Designing a minibinder against an IDEAL domain-containing protein

The site on this IDEAL domain-containing protein from Bacillales poses a problem of mixed chemistry. Hydrophobic side chains lie among amides and charged groups, spread over helix, strand and loop. A binder must cover the nonpolar surface while compensating any polar group that it removes from water. All structures and binding outcomes given here are computed predictions, not measurements.

The target sequence is: MKAKIQLTNNVQNQEIARKIKQSNQGKNNLLDISFEKDLSKIFFEGEYIWIPDKSWFSNDMLIEGYAKEDDDGYEIRPKDKGKTINLHLDAELVAELNEIRNHVMSKTQHDIILDLFKKGLDQYNKENR

The starting minibinder, of 63 residues, is: SPFALSQNPEVAREIFAVLQEAMRTGNENIPEILEELRAIIRKYGFDGDDAEFVENEVDILLQ

This is the structural model for those sequences.
Amino acid sequence: MKAKIQLTNNVQNQEIARKIKQSNQGKNNLLDISFEKDLSKIFFEGEYIWIPDKSWFSNDMLIEGYAKEDDDGYEIRPKDKGKTINLHLDAELVAELNEIRNHVMSKTQHDIILDLFKKGLDQYNKENR
Amino acid sequence: SPFALSQNPEVAREIFAVLQEAMRTGNENIPEILEELRAIIRKYGFDGDDAEFVENEVDILLQ
Repeated sequence: MKAKIQLTNNVQNQEIARKIKQSNQGKNNLLDISFEKDLSKIFFEGEYIWIPDKSWFSNDMLIEGYAKEDDDGYEIRPKDKGKTINLHLDAELVAELNEIRNHVMSKTQHDIILDLFKKGLDQYNKENR
Repeated sequence: SPFALSQNPEVAREIFAVLQEAMRTGNENIPEILEELRAIIRKYGFDGDDAEFVENEVDILLQ
């Protein structure tokens, strides 16, 4: 529902946090800011979060959302709502999936199905514009 | 590193309580909040670097 980030509360990250707050205020995007009870972490939450410097996008920043790179930084949006779709695959399709899995041992069944679905959508769109 | 708040839970709790009350009431008297925080820092024998670190939390949250 909301984009979220988390920073460790140290001297460097306090400067980063101030700049994130200011930059989002300049975009009329007021963020909800809070601290962990033991003051060890800084939390930001909003409709989206603008990160105005690509170098701050590091392992010390934990992100709940989708990060889209832009020319000057990153825009953190809430994760898209997905849907779980239940499909019954007949025995012939299951056998074909199992053949693919035998050749691509590094991918899960979930990943193979998703790859095939994306390829099918791409082909459909090409045929139907 | 900043004073070890994780090793001083009573200090962290007192500071958090001041910040939380300020957020709850929409306190616009920043100098009063800062003085409360400085009193906590002084009460536990911490120094100016510790005071500045805690004062930055007021800036992040309230300013």

In the starting model, binder helix 2 lays A12, I15 and F16 against the target loop from E36 to L39. On binder helix 4, F53 covers target N9, N10, V11 and Q14, while E57, I60 and L61 gather around target F35. The same helix offers N56 and D59 as polar partners to the target helix.

1. Following I15V+E28R, the complex is predicted to be more stable than with the starting design. Binder V15, in helix 2, keeps the contact that isoleucine makes with target L39, and loop position 28 has no persistent target contact as either glutamate or arginine. The contacts do not explain the gain, and neither mutation can take sole credit. Both are carried forward in the running best.

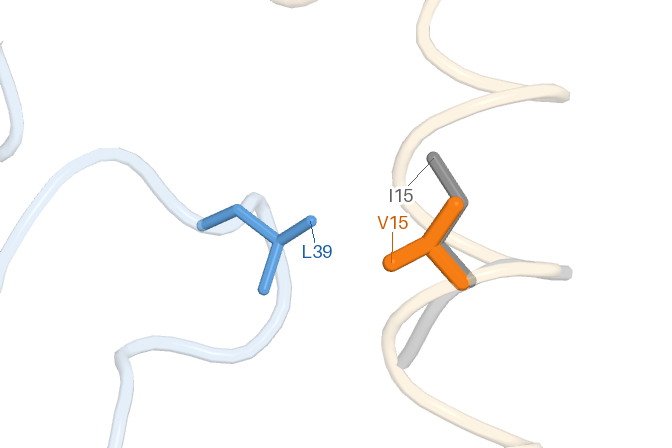
I15V is shown beside target L39, with the old side chain gray, the new one orange and target residues blue. Here and below, any dashes link polar atoms that lie close in one sampled model; some don't hold up in repeat predictions, and the text doesn't count them.

2. Toward this target, the N56Y design is a worse predicted binder than the running best. Binder N56, in helix 4, hydrogen bonds to target Q14 and R18, whereas the tyrosine design cannot be placed reliably. A compact polar group probably suits these partners better than a large ring.

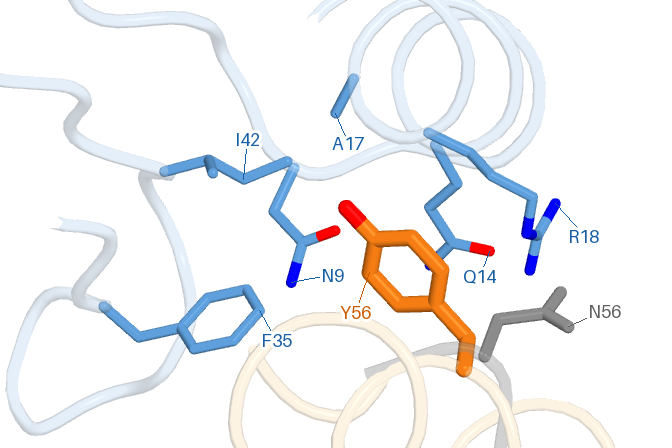
N56Y is shown with target residues including Q14, A17 and R18.

3. Carrying F16H, the binder is expected to engage the target less readily. Binder F16, in helix 2, rests against target E36, K37 and L39, and histidine retains only the last two. In this design, the smaller, more polar ring may cover the loop less effectively.

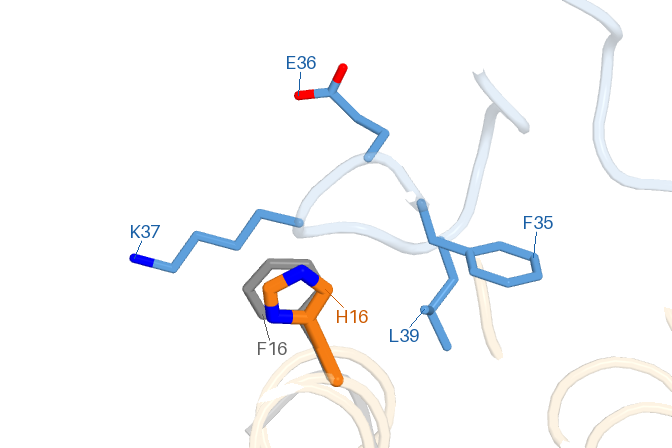
F16H is shown with target F35, E36, K37 and L39.

4. In essence, I30R pushes predicted binding sharply downward. Binder I30, in helix 3, has no lasting contact with the target, and the arginine design has no dependable bound model. Interface contacts offer no explanation, although a charge here might disrupt the binder's own hydrophobic packing.

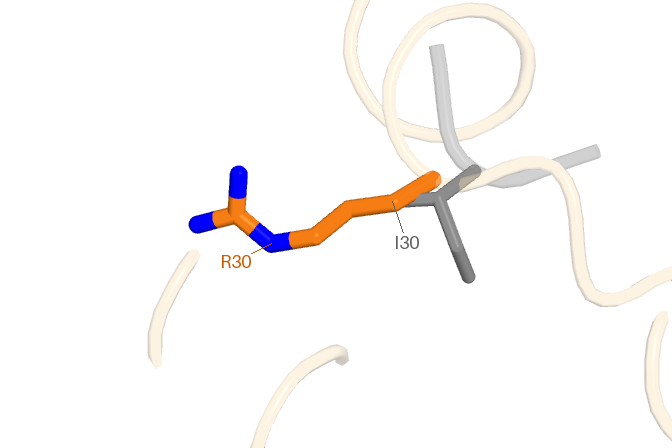
I30R is shown, with no target residue near enough to draw.

5. The computed affinity of N56H+E57H, set against the running best, comes out behind. In helix 4, binder N56 hydrogen bonds to target Q14 and R18, while E57 bonds to target N9 and lies against F35. Two imidazole rings may fit these partners poorly, but their placement is uncertain and their effects cannot be separated.

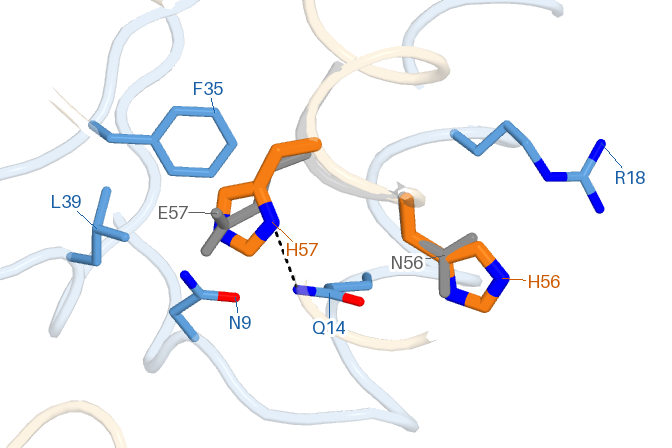
N56H+E57H is shown with target N9, Q14, R18, F35 and L39.

6. After F16H+N56S, the modelled complex is less stable. Binder H16 gives up target E36 but gains a hydrogen bond to the F35 backbone, and binder S56 preserves the bonds to target Q14 and R18. Since F16H alone is unfavorable in this background, the serine need not be responsible.

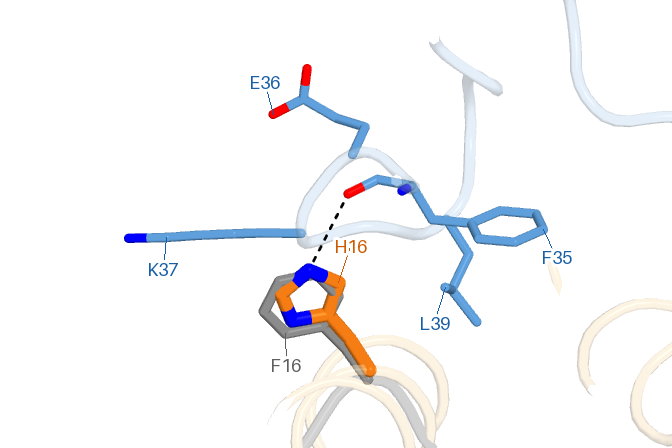
F16H is drawn alongside target F35, E36, K37 and L39.

7. As a partner for the target, the F16W design is predicted to be worse than the running best. The fit of binder F16 against target E36, K37 and L39 gives way to an uncertain arrangement. The indole may be too bulky to lie along this loop in the same way.

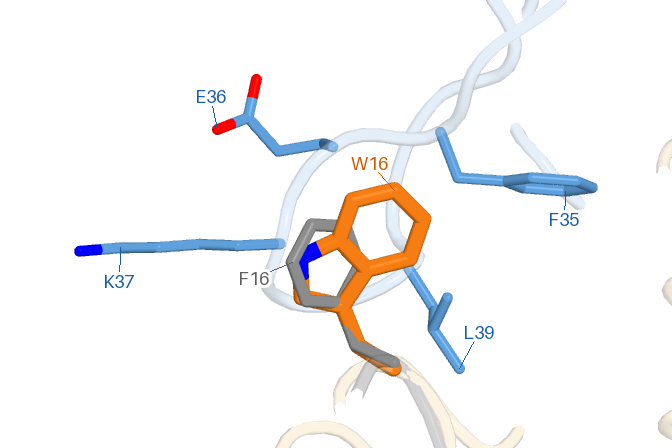
F16W is shown with target F35, E36, K37 and L39.

8. With F53Q, the binder is expected to bind far less readily. Binder F53, in helix 4, spans target N9, N10, V11 and Q14, and also forms a backbone hydrogen bond with Q14. No reliable geometry emerges for the glutamine design. A flexible amide is probably a poor substitute for a broad aromatic face, even among mostly polar neighbors.

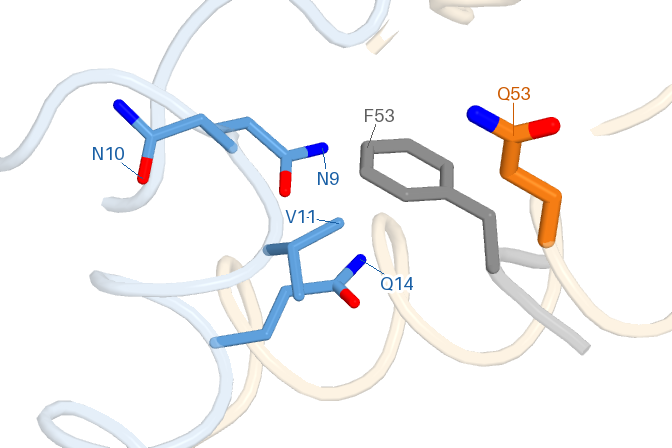
F53Q, laid onto the earlier design's pose, is shown with target N9, N10, V11 and Q14.

9. Overall, P2R+Q63N moves computed binding downward. In binder helix 1, R2 grazes target V11, where proline has no consistent contact. At the binder's other end, Q63 brushes target K21 and Q25, but N63 reaches only K21. Binder L61 also loses target I33, which may contribute, though that loss cannot be assigned to either mutation.

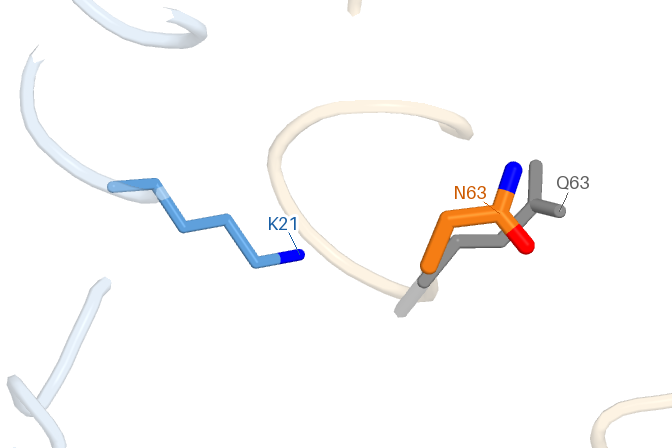
Q63N is shown beside target K21.

10. The predicted affinity of I60L falls behind that of the running best. Binder I60, in helix 4, contacts target Q14, A17 and F35. Leucine exchanges Q14 for I33 and I42 while keeping the backbone hydrogen bond with target K21. Because the two side chains are isomers, the preference probably reflects shape, and reaching additional hydrophobic residues does not ensure a better fit.

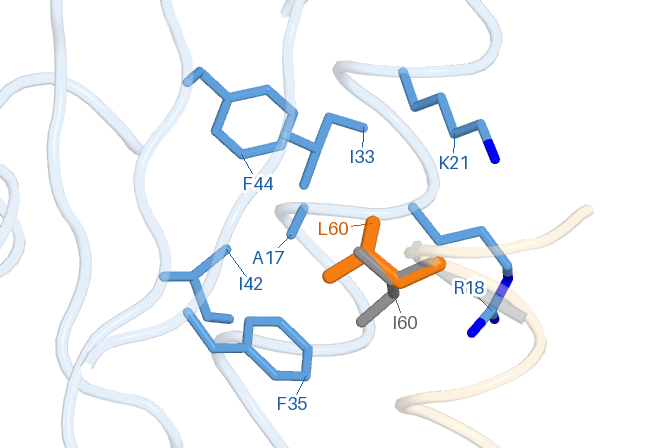
I60L is shown with target residues including A17, K21, I33, F35 and I42.

11. Following A12R+L19P, the complex is predicted to be far less stable. In helix 2, binder A12 sits against target D38 and L39, and binder L19 lightly meets target F35 and L39. The mutant's placement is unresolved. Arginine could crowd the loop, and proline, which lacks a backbone hydrogen bond donor, could distort the helix; either or both may be responsible.

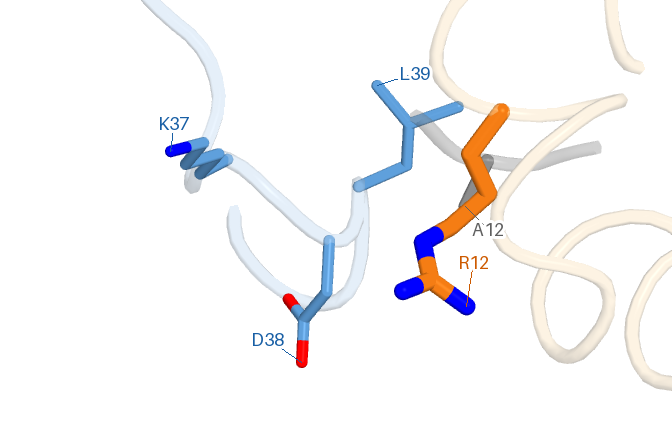
A12R is shown with target K37, D38 and L39.

12. Against this target, the E57M design is a far better predicted binder than the running best. Binder E57, in helix 4, hydrogen bonds to target N9 but also lies against F35. Methionine gives up that bond, keeps F35 and adds target L39. A carboxylate is costly to remove from water, so a flexible nonpolar chain between these hydrophobic residues plausibly more than repays the lost bond. The running best becomes I15V+E28R+E57M.

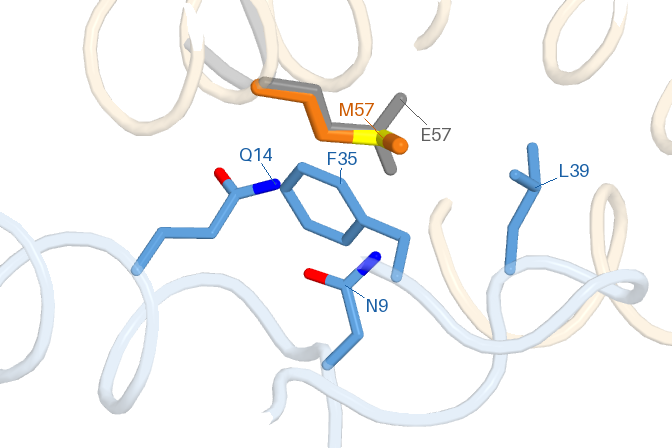
E57M is shown with target N9, Q14, F35 and L39.

13. Bearing F16H+Q63N, the binder is expected to bind about as before. Binder H16 keeps target K37, loses E36 and L39, and hydrogen bonds to the F35 backbone. Binder residue 63 still only skims target K21. The new bond may offset the reduced packing, but neither mutation is retained.

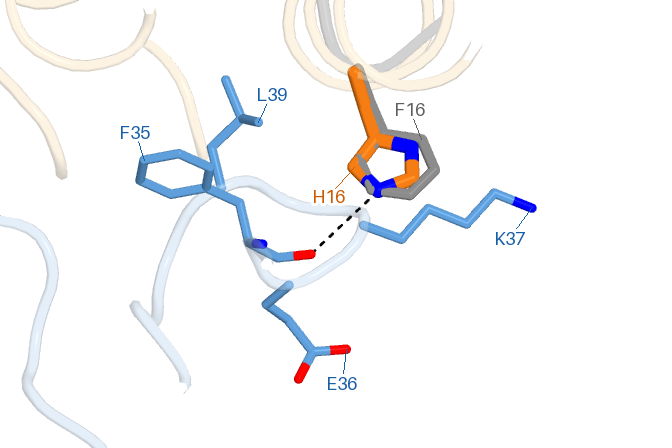
F16H appears with target F35, E36, K37 and L39.

14. On balance, L61K shifts modelled binding downward. Binder L61, in helix 4, covers target I33 and F35, and lysine keeps both while hydrogen bonding to the I33 backbone. Elsewhere, binder L19 settles against target F35, and binder I60 trades target R18 for I33. Placing a charge by this hydrophobic strand probably costs more than the bond returns.

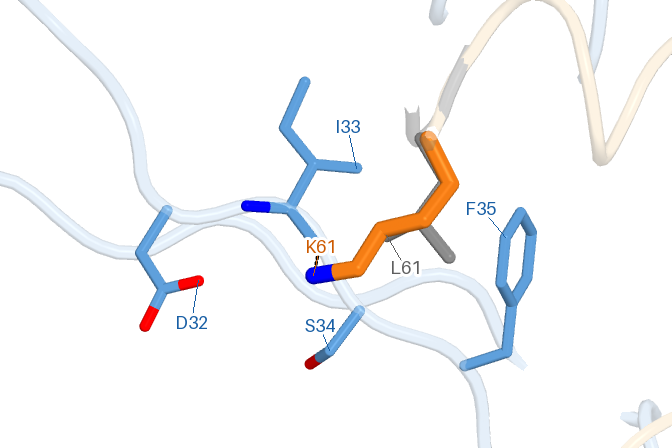
L61K is shown with target D32, I33, S34 and F35.

15. The computed affinity of F16R+L61W comes out far behind that of the running best. Binder R16 bonds to the backbone of target F35 and E36 but no longer packs against E36. Binder W61 bonds to the target I33 backbone, and its packing moves from I33 and F35 to S34 and F35. The added bonds may fail to compensate for poorer nonpolar fit, though neither mutation is tested alone.

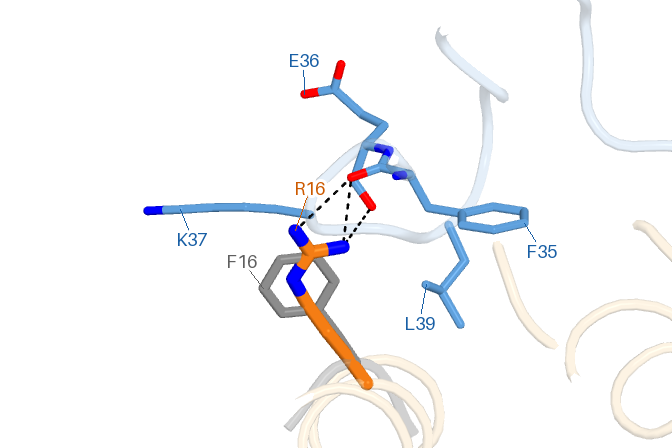
F16R is shown with target F35, E36, K37 and L39.

16. After V15I+F16H, the modelled complex is about as stable as with the running best. The restored binder I15 meets target L39 as valine does, and binder H16 exchanges contact with target E36 for a bond to the F35 backbone. Binder D59 loses its backbone hydrogen bond with target K21. These changes appear to be small or to cancel, and the running best stands.

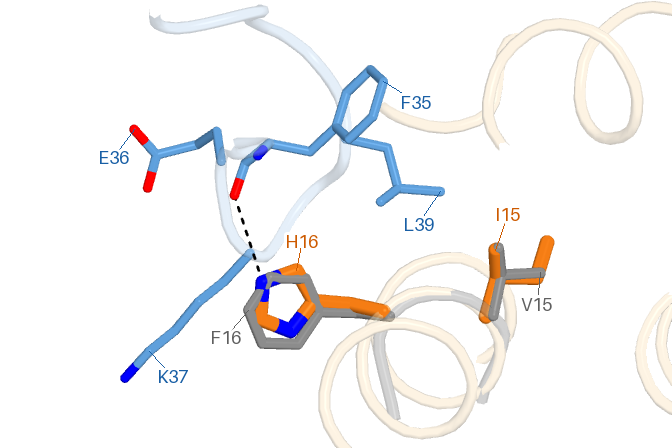
V15I+F16H is shown with target F35, E36, K37 and L39.

17. With respect to the target, S6A+L19F is a worse predicted binder than the running best. Binder position 6, in helix 1, loses its contact with target S40, and position 19, in helix 2, loses its slight contact with target F35 despite the larger side chain. Binder F53 also parts from target V11. The binder may sit differently, but the responsible mutation is not isolated.

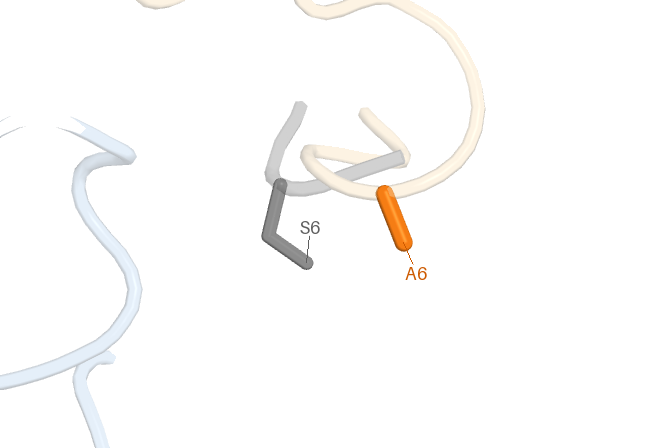
S6A is shown with the old binder laid onto the new pose and no target residue near enough to draw.

18. Carrying F16H alone, the binder is expected to bind about as readily as the running best. Binder H16 retains target K37 and L39 and replaces the E36 contact with a bond to the F35 backbone, while binder I60 loses target R18. The same mutation is unfavorable in design 3, which has E57 and lacks this bond, so its effect seems to depend on background. It is not carried forward.

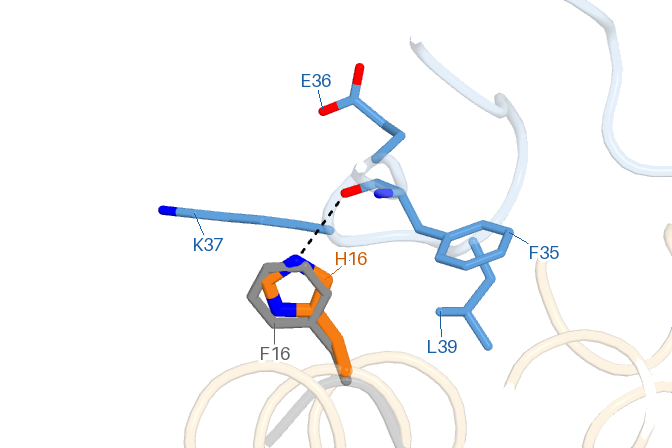
F16H is displayed with target F35, E36, K37 and L39.

The best design overall is design 12, I15V+E28R+E57M, which has a confidently modelled interface and is predicted to bind far better than the start.

Its sequence is: SPFALSQNPEVAREVFAVLQEAMRTGNRNIPEILEELRAIIRKYGFDGDDAEFVENMVDILLQ

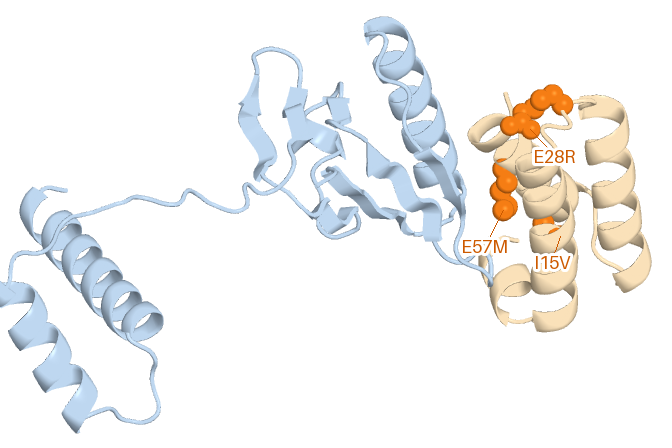
The whole final complex is shown with the target pale blue, the binder pale orange and the side chains of I15V+E28R+E57M as orange spheres.

The predictions favor a binder whose helix 4 presents well-fitted nonpolar side chains to the target. The clearest preference is for methionine at binder position 57, against target F35 and L39. Around it, they favor phenylalanine at 53 over target N9, N10, V11 and Q14, isoleucine at 60 against target A17 and F35, and leucine at 61 on target I33 and F35. A compact polar residue at binder position 56 suits target Q14 and R18. Binder D59 adds a salt bridge to R18, although no mutation tests its value.

On binder helix 2, the favored arrangement has a small A12, valine or isoleucine at 15, and F16 around target L39, with histidine tolerated at 16 when M57 is present. The predictions argue against larger rings at 16 and 56, glutamine at 53, leucine at 60 and lysine at 61, and against trading nonpolar fit for hydrogen bonds alone. They also disfavor changes that may disturb the binder's fold, such as arginine at 30 or, on evidence from a paired mutation only, proline within helix 2.